# Tuning a nanobody against a bacterial S4 domain protein

The target is a bacterial RNA-binding S4 domain-containing protein: MQEINIHTEYIKLDQLLKWANIADSGAFAKLIIQNGDVKVNGEVVLSRGKKIYKGDIIEVNGVGSFKVV

The starting nanobody, numbered sequentially along its chain, is: QVQLQESGGGLVQAGGSLRLSCTTSGRTSGIFSVSWFRQAPGEEREFVGAIMISTGRTYYADSVKGRFTISRDNAKNTFYLQMNSLKTEDTAVYYCAARQLDPGSSILDARKYWGQGTQVTVSS

Predicted complex (target, then binder):
């Protein structure tokens, strides 16, 4: 499982997708999330502003799974 | 690494249609998304839409949803942007871009490659 290193207490989900190079723009990140293509700890999340903390597991349809550290 | 070439731009009347092509060459393996952007004079580059390769899911900016459609032809290594019901506001240089992963590397290291762009002009 690939790891995404963050340097803050948390990161918003759309910013995480940009930080991890999964989405190349905020507009694309928002659409991936709002279309239900992202799970956080096994649950689909539709909110681009969802707070993601160290230890969370992110699954992106068509891309893979990532642990935030 | 992948190389991208857009084609199919031109002058079209408002209400008309146009299909852009983004032809990929070189190393085409590892492409996980293809996106379309556009840029009008004096404006920042704007996201238009994208396709996620492994799922085939397509995504569209609100300004083009319902009018534009992204598709692919694997046999021709080509992605299409079908633009219908064109408006003068759609006038811009259109770019395709690909996100590509090298074998064995992390998505964090994925690279983005751009085509040179194709002009679309919508007249009233």
């Amino acid at each position: 499982m690939q790891e995404i290193n963050i340097h803050t207490e948390y990161i918003k989900l759309d910013q995480l997708l940009k930080w991890a190079n999964i989405a190349d723009s905020g507009a694309f990140a928002k659409l991936i999330i709002q279309n239900g293509d992202v799970k956080v700890n096994g649950e689909v999340v539709l909110s681009r502003g969802k707070k993601i903390y160290k230890g969370d597991i992110i699954e992106v349809n068509g891309v893979g799974s990532f642990k935030v550290v | 690494q992948v190389q991208l070439q857009e084609s199919g731009g031109g002058l079209v009347q408002a209400g008309g249609s146009l299909r852009l092509s983004c032809t990929t060459s070189g190393r085409t393996s590892g492409i996980f998304s293809v996106s379309w952007f556009r840029q009008a004079p004096g404006e920042e580059r704007e996201f238009v839409g994208a396709i996620m390769i492994s799922t085939g899911r397509t995504y569209y900016a609100d300004s083009v949803k319902g009018r534009f459609t992204i598709s692919r032809d694997n046999a021709k290594n080509t992605f299409y942007l079908q633009m219908n019901s064109l408006k003068t506001e759609d006038t811009a240089v259109y770019y395709c871009a690909a996100r590509q992963l090298d074998p064995g590397s992390s998505i964090l290291d994925a690279r983005k490659y751009w085509g040179q762009g194709t002009q679309v002009t919508v007249s009233s």

All structures here are predicted, and every binding outcome is computed from them rather than measured.

## 1. S54R and K112N

When S54R and K112N are introduced into the starting design, predicted binding improves. In CDR2, Arg54 still rests against target Gly62 but lacks the serine's hydrogen bond to its backbone. In CDR3, Asn112 gives up the lysine's salt bridge to target Asp24. Binder Phe32 and Met52 gain contact with target Ile22 and Gly62, respectively, so better packing may outweigh the polar losses. Both mutations carry forward in the current lead.

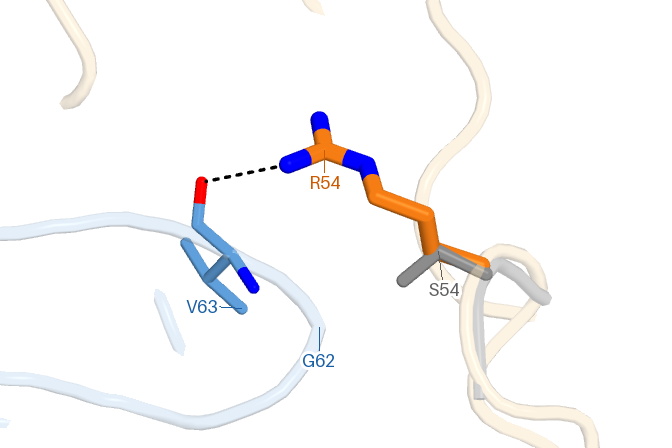
S54R beside target Gly62 and Val63, with the old side chain gray, the new one orange and target residues blue. Each close-up shows one of several predicted models, with close polar atoms joined by dashes; only those that persist from model to model count as bonds in the text.

## 2. S33T and S35F

Judged against the current lead, the S33T/S35F variant's predicted hold is far looser. In CDR1, Thr33 preserves contact with target Phe28, while Phe35 replaces a hydrogen bond to target Asp24 with packing against Asp24 and Phe28. Binder Phe37 loses target Asp24 and Ser25, suggesting that the new ring crowds a polar site suited to serine.

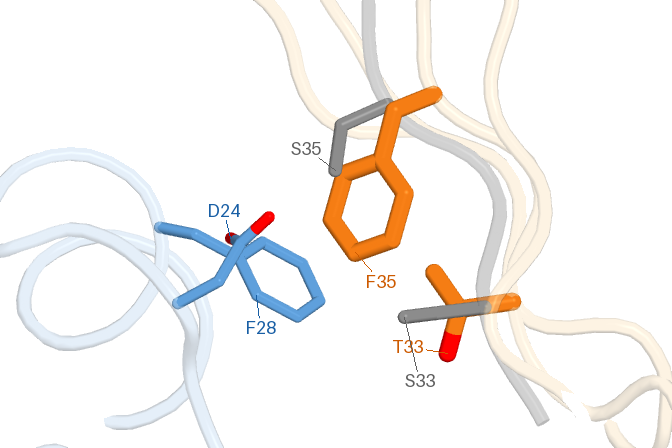
S35F and S33T with target Asp24 and Phe28.

## 3. F32I and R54S

The predicted change in binding for F32I with R54S is a decrease. In CDR1, Ile32 cannot sustain the ring's contact with target Ile22. Ser54 recovers its hydrogen bond to target Gly62, but binder Met52 loses that glycine. Packing gained in design 1 thus disappears, a plausible cause, though neither mutation can be singled out.

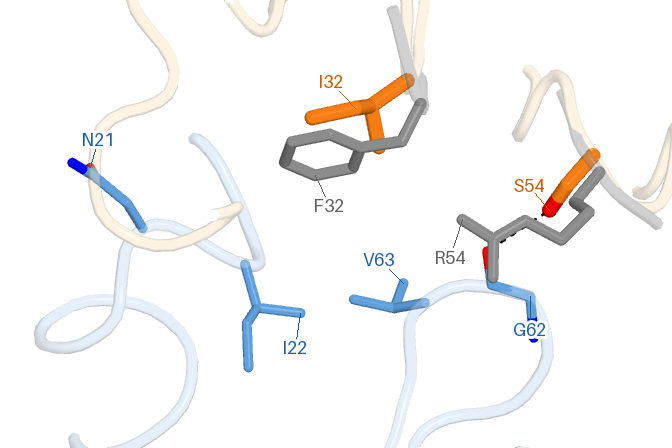
R54S and F32I with target Asn21, Ile22, Gly62 and Val63.

## 4. Y59E and I107V

If we introduce Y59E and I107V, we see much looser predicted binding. No reliable pose emerges, so only the old contacts offer clues. Tyr59 in CDR2 covers Phe28, Leu31, Ile32 and Asn35 on a target helix and hydrogen-bonds to target Asp37. Glutamate would presumably cover this surface poorly and repel the aspartate. The CDR3 mutation shortens a side chain lying against target Phe66.

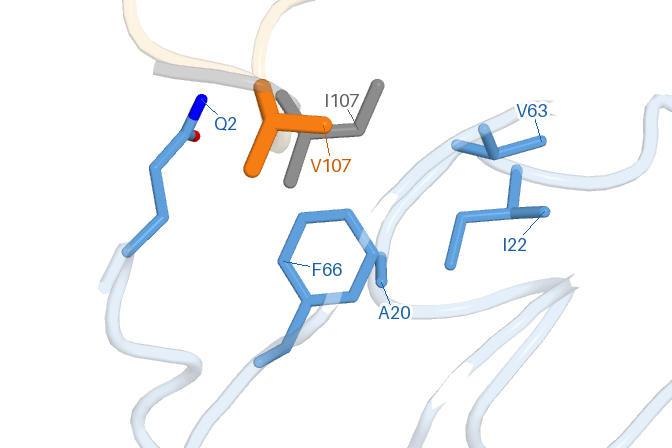
I107V laid onto the earlier design's pose, near target Gln2, Ile22 and Phe66.

## 5. M52Q, Y59V, R99Y and S105L

In predicted binding, M52Q, Y59V, R99Y and S105L together are a large step backward. The pose shifts. In CDR2, Gln52 leaves methionine's site at target Ile32, Gly62 and Val63 to hydrogen-bond with Asn35 and Asp37, both of which binder position 59 no longer reaches. In CDR3, Tyr99 loses arginine's hydrogen bond to target Asn21, and position 105 stays peripheral. Framework Phe47 also loses target Phe28 and Leu31, suggesting a poorer fit along the helix.

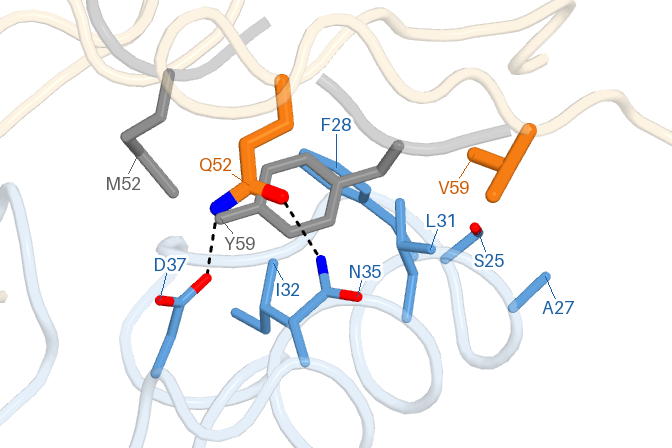
M52Q and Y59V with target Phe28, Leu31, Asn35 and Asp37.

## 6. N112K

When N112K is introduced into the current lead, predicted binding declines. Asparagine only grazes target Asp24, whereas lysine restores the salt bridge, and binder Met52 loses target Gly62. This single reversal shows that removing Lys112 helps in this background. The ion pair may not repay the cost of desolvating its charges, or it may pull the binder away from better packing.

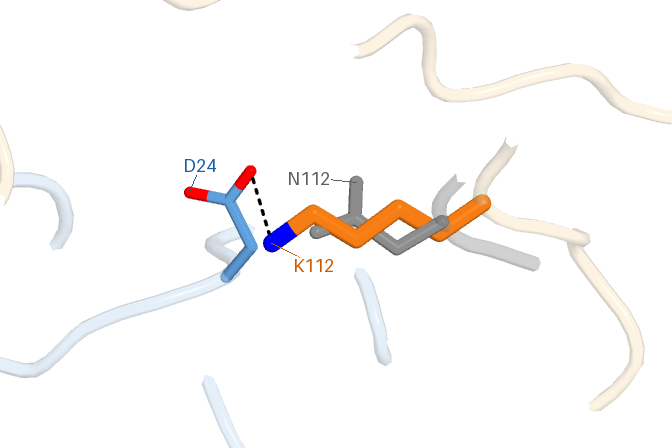
N112K beside target Asp24.

## 7. I53W, R54S, D109E and N112K

Against the current lead, the I53W/R54S/D109E/N112K variant's modelled grip is much looser. Position 53 in CDR2 has no lasting contact before or after, and position 109 in CDR3 still only brushes target Asn21. The two reversions restore polar bonds to target Gly62 and Asp24. However, binder Phe32, Ser33 and Met52 lose target Ile22, Phe28 and Gly62, respectively, which may cost more than those bonds return.

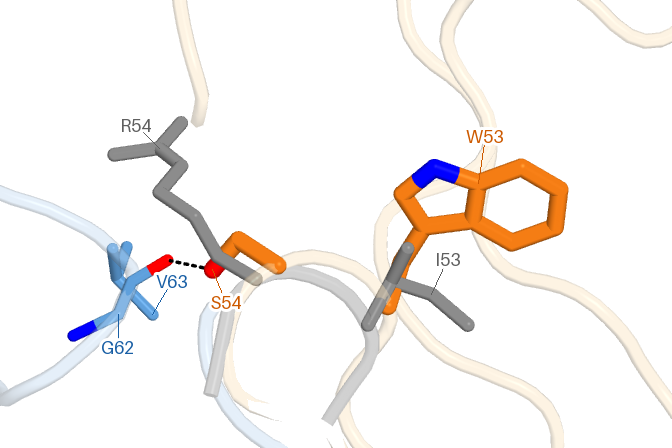
R54S and I53W with target Gly62 and Val63.

## 8. N112S

For N112S, the computed change in binding is essentially none. Serine, like asparagine, scarcely reaches target Asp24. Position 112 appears to accept either short, neutral side chain more readily than the long, charged lysine. The current lead keeps Asn112.

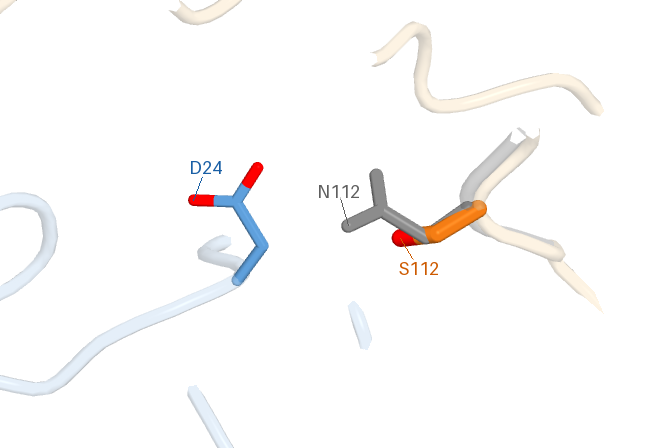
N112S beside target Asp24.

## 9. M52F, R54S, R99L and S105E

If we introduce M52F, R54S, R99L and S105E, we see far looser modelled binding. Phe52 keeps target Ile32 and Val63 but exchanges Gly62 for Phe28, and Ser54 hydrogen-bonds to that glycine without packing against it. Leu99 leaves target Asn21 and lies against Ala23 and Asp24, while binder Glu105 remains marginal. Reduced CDR2 packing on the target's Gly62 loop is one possible cause among four simultaneous changes.

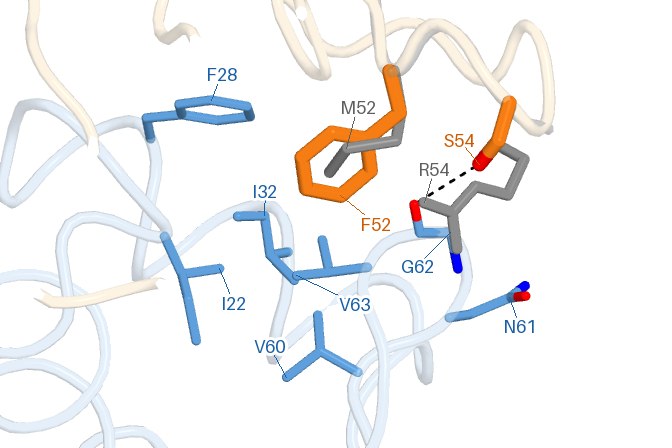
M52F and R54S with target Phe28, Ile32, Gly62 and Val63.

## 10. F32W, R54W, Y59V and R99N

For predicted binding, the combination of F32W, R54W, Y59V and R99N is a major setback, and the binder cannot be placed with confidence. Bulky tryptophans replace the partners of target Ile22 and Gly62, while shorter residues replace those that hydrogen-bond to target Asp37 and Asn21. Crowding and lost reach could both contribute.

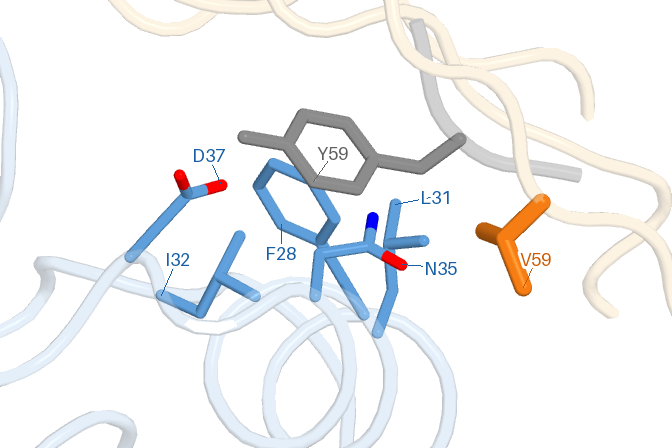
Y59V with target Phe28, Leu31, Ile32, Asn35 and Asp37.

## 11. S33T, M52F, Q100H and D109E

In terms of computed binding, S33T, M52F, Q100H and D109E fall well behind the current lead. Thr33 retains target Phe28, and CDR3 positions 100 and 109 still make little or no contact. Phe52 again trades target Gly62 for Phe28, while binder Phe32 loses target Ile22 and binder Arg57 loses a hydrogen bond to target Asn35. A rigid ring at 52 may disturb neighbours that flexible methionine accommodates, though the mutations are not separated.

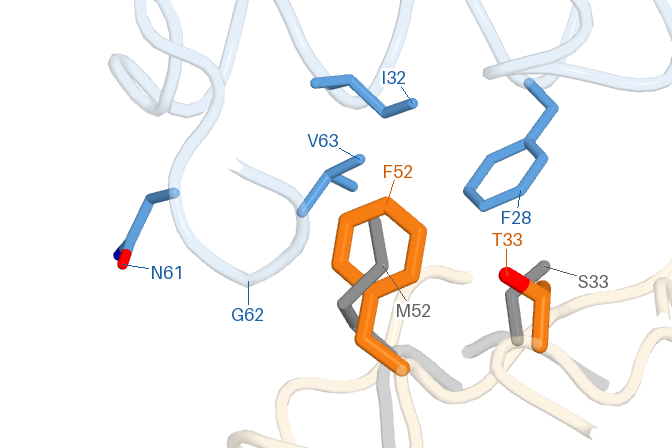
M52F and S33T with target Phe28, Ile32, Gly62 and Val63.

## 12. I107V

Under I107V, the interface is predicted to become neither stronger nor weaker. Valine preserves both the backbone hydrogen bond to target Gln2 and the contact with target Phe66. Its neutrality points to Y59E as the likely source of the loss in design 4. The current lead keeps Ile107.

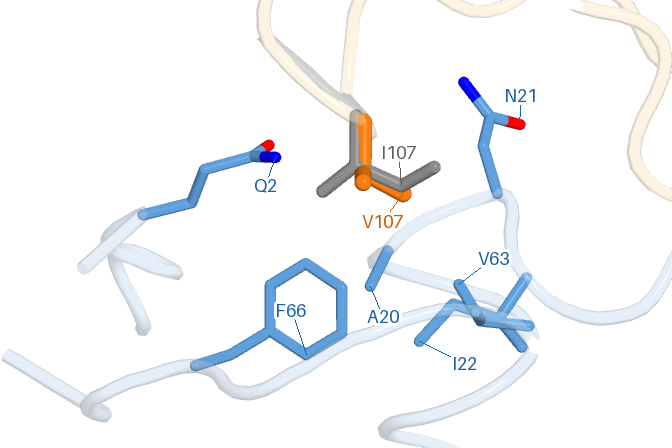
I107V with target Gln2, Ile22 and Phe66.

## 13. S35G, R54K, Y59H and R99F

When S35G, R54K, Y59H and R99F enter the current lead, predicted binding declines sharply, with no dependable pose. Lysine conserves the charge at 54, but the other mutations replace side chains that hydrogen-bond to target Asp24, Asp37 and Asn21. Disturbing these together, with a smaller ring facing the target helix, may leave the binder poorly anchored.

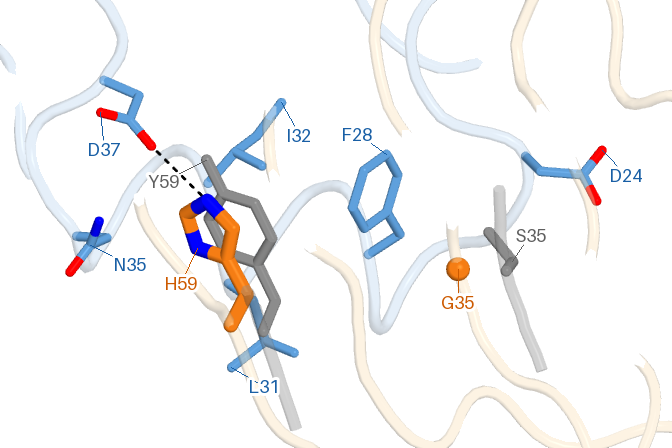
Y59H and S35G with target Asp24, Phe28, Leu31 and Asp37.

## 14. S106N

Judged against the current lead, the S106N variant's expected hold is neither firmer nor looser. Ser106 in CDR3 only skims target Gln2, whereas asparagine hydrogen-bonds to the backbone of target Glu3. That bond may merely replace one with water. The mutation is not kept.

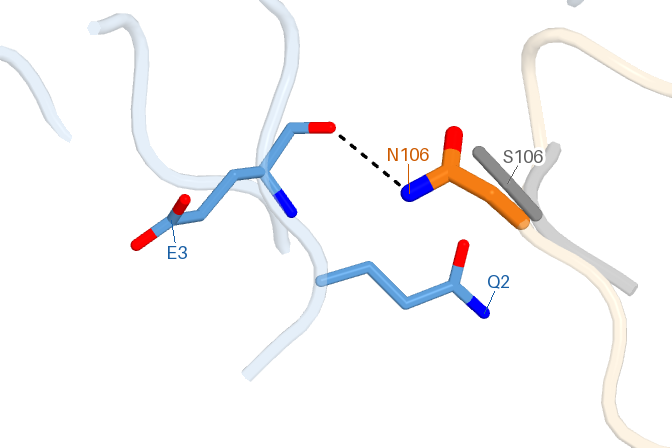
S106N beside target Gln2 and Glu3.

## 15. R99Y and A110S

The modelled change in binding for R99Y with A110S is a large decrease. Tyr99 lies against target Asn21, Ala23 and Asp24 but lacks arginine's hydrogen bond to the Asn21 backbone. Also in CDR3, Ser110 gains a backbone hydrogen bond to that asparagine, which alanine hardly contacts. The contacts do not explain so large a loss, though an aromatic ring may fit this loop poorly.

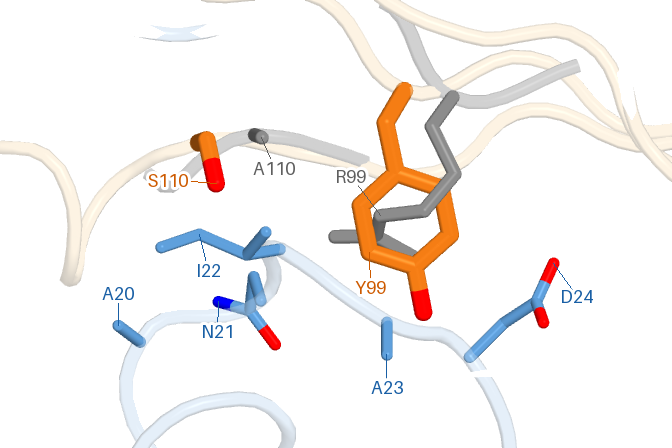
R99Y and A110S with the target segment from Ala20 to Asp24.

## 16. S35L, A50R, R54Y and R99H

If we introduce S35L, A50R, R54Y and R99H, we see much looser computed binding, and the pose is uncertain. Leu35 cannot supply serine's hydrogen bond to target Asp24, and Arg50 in CDR2 brings bulk and charge where alanine meets target Phe28. Either could be disruptive, as could the rings replacing the arginines that face target Gly62 and Asn21.

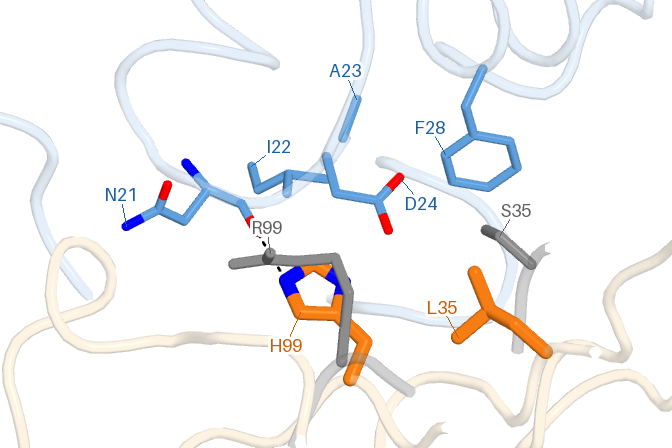
R99H and S35L with target Asn21, Asp24 and Phe28.

## 17. R99L, S106E, L108F and R111E

In predicted binding, R99L, S106E, L108F and R111E, all in CDR3, are an improvement over the current lead. Leu99 gives up the hydrogen bond to target Asn21 and rests on Ala23 and Asp24. Phe108 packs against target Trp19 where leucine meets Ala20, keeping its backbone bond to Asn21. Binder positions 106 and 111 still make little or no contact.

Better hydrophobic fit may explain the gain, as may reduced positive charge, but no mutation is isolated. Arg99 is evidently replaceable in this setting. All four mutations join the current lead.

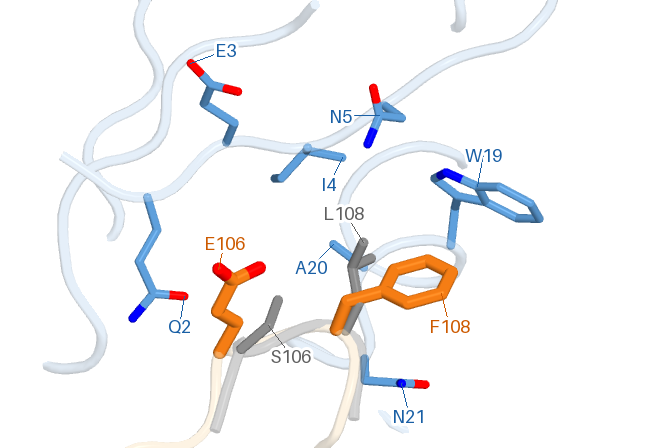
L108F and S106E with target Gln2, Trp19, Ala20 and Asn21.

## 18. D109I

Under D109I, the interface is predicted to become stronger. Aspartate only brushes target Asn21, whereas isoleucine settles against Ala20 on a target helix. Other contacts rearrange: binder Ile107 releases target Gln2, Ile22 and Phe66, while binder Phe108 gains target Gln2, binder Leu99 gains target Asn21, and binder Arg54 hydrogen-bonds to the backbone of target Val63. Replacing a largely idle charge with a nonpolar contact probably helps CDR3 seat better. The mutation is kept.

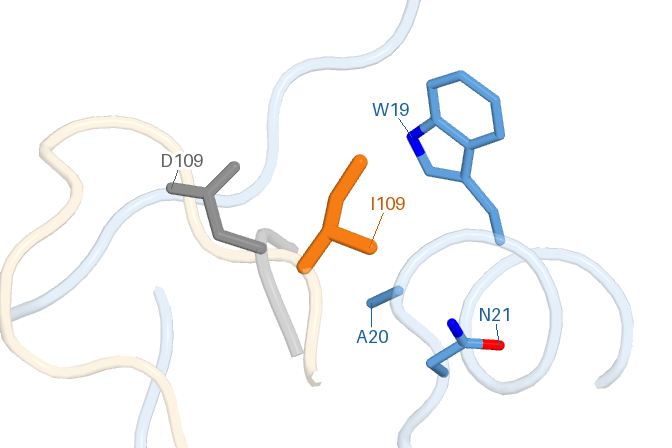
D109I with target Trp19, Ala20 and Asn21, the old binder laid onto the new pose.

## The resulting design and the target's preferences

Design 18 is the best overall, with predicted binding far better than the start and a confidently modelled interface. It carries S54R, R99L, S106E, L108F, D109I, R111E and K112N.

Final sequence: QVQLQESGGGLVQAGGSLRLSCTTSGRTSGIFSVSWFRQAPGEEREFVGAIMIRTGRTYYADSVKGRFTISRDNAKNTFYLQMNSLKTEDTAVYYCAALQLDPGSEIFIAENYWGQGTQVTVSS

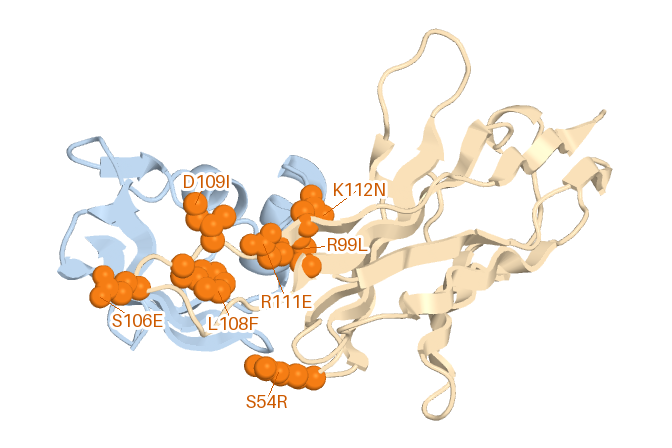
The final complex, with the target pale blue, the binder pale orange and side chains that differ from the start as orange spheres.

The predictions favor aromatic cover for the target helix around Phe28 and Leu31, supplied by binder Phe47 and Tyr59 alongside a small Ala50. Binder Tyr59 and Arg57 give target Asp37 its polar partners. Flexible Met52 and long Arg54 fit target Gly62 and Val63, binder Phe32 covers target Ile22, and a small hydroxyl at binder position 35 suits target Asp24.

In CDR3, they favor hydrophobic side chains at 99, 108 and 109, with direct evidence only for Ile109. In the final model, Phe108 nestles among target Ile4, Ala20, Ile22 and Phe66, while the binder backbone at 108 and 110 hydrogen-bonds to target Glu3, Ala20 and Asn21. Position 112 is best short and neutral.

They disfavor Lys112, despite its salt bridge. Less certainly, because the evidence comes from combined mutations, they also disfavor replacing binder Tyr59 or Met52, adding bulk at 35 or 50, and placing a ring at 99. Against this target, the predictions reward well-fitted packing more consistently than an added polar bond.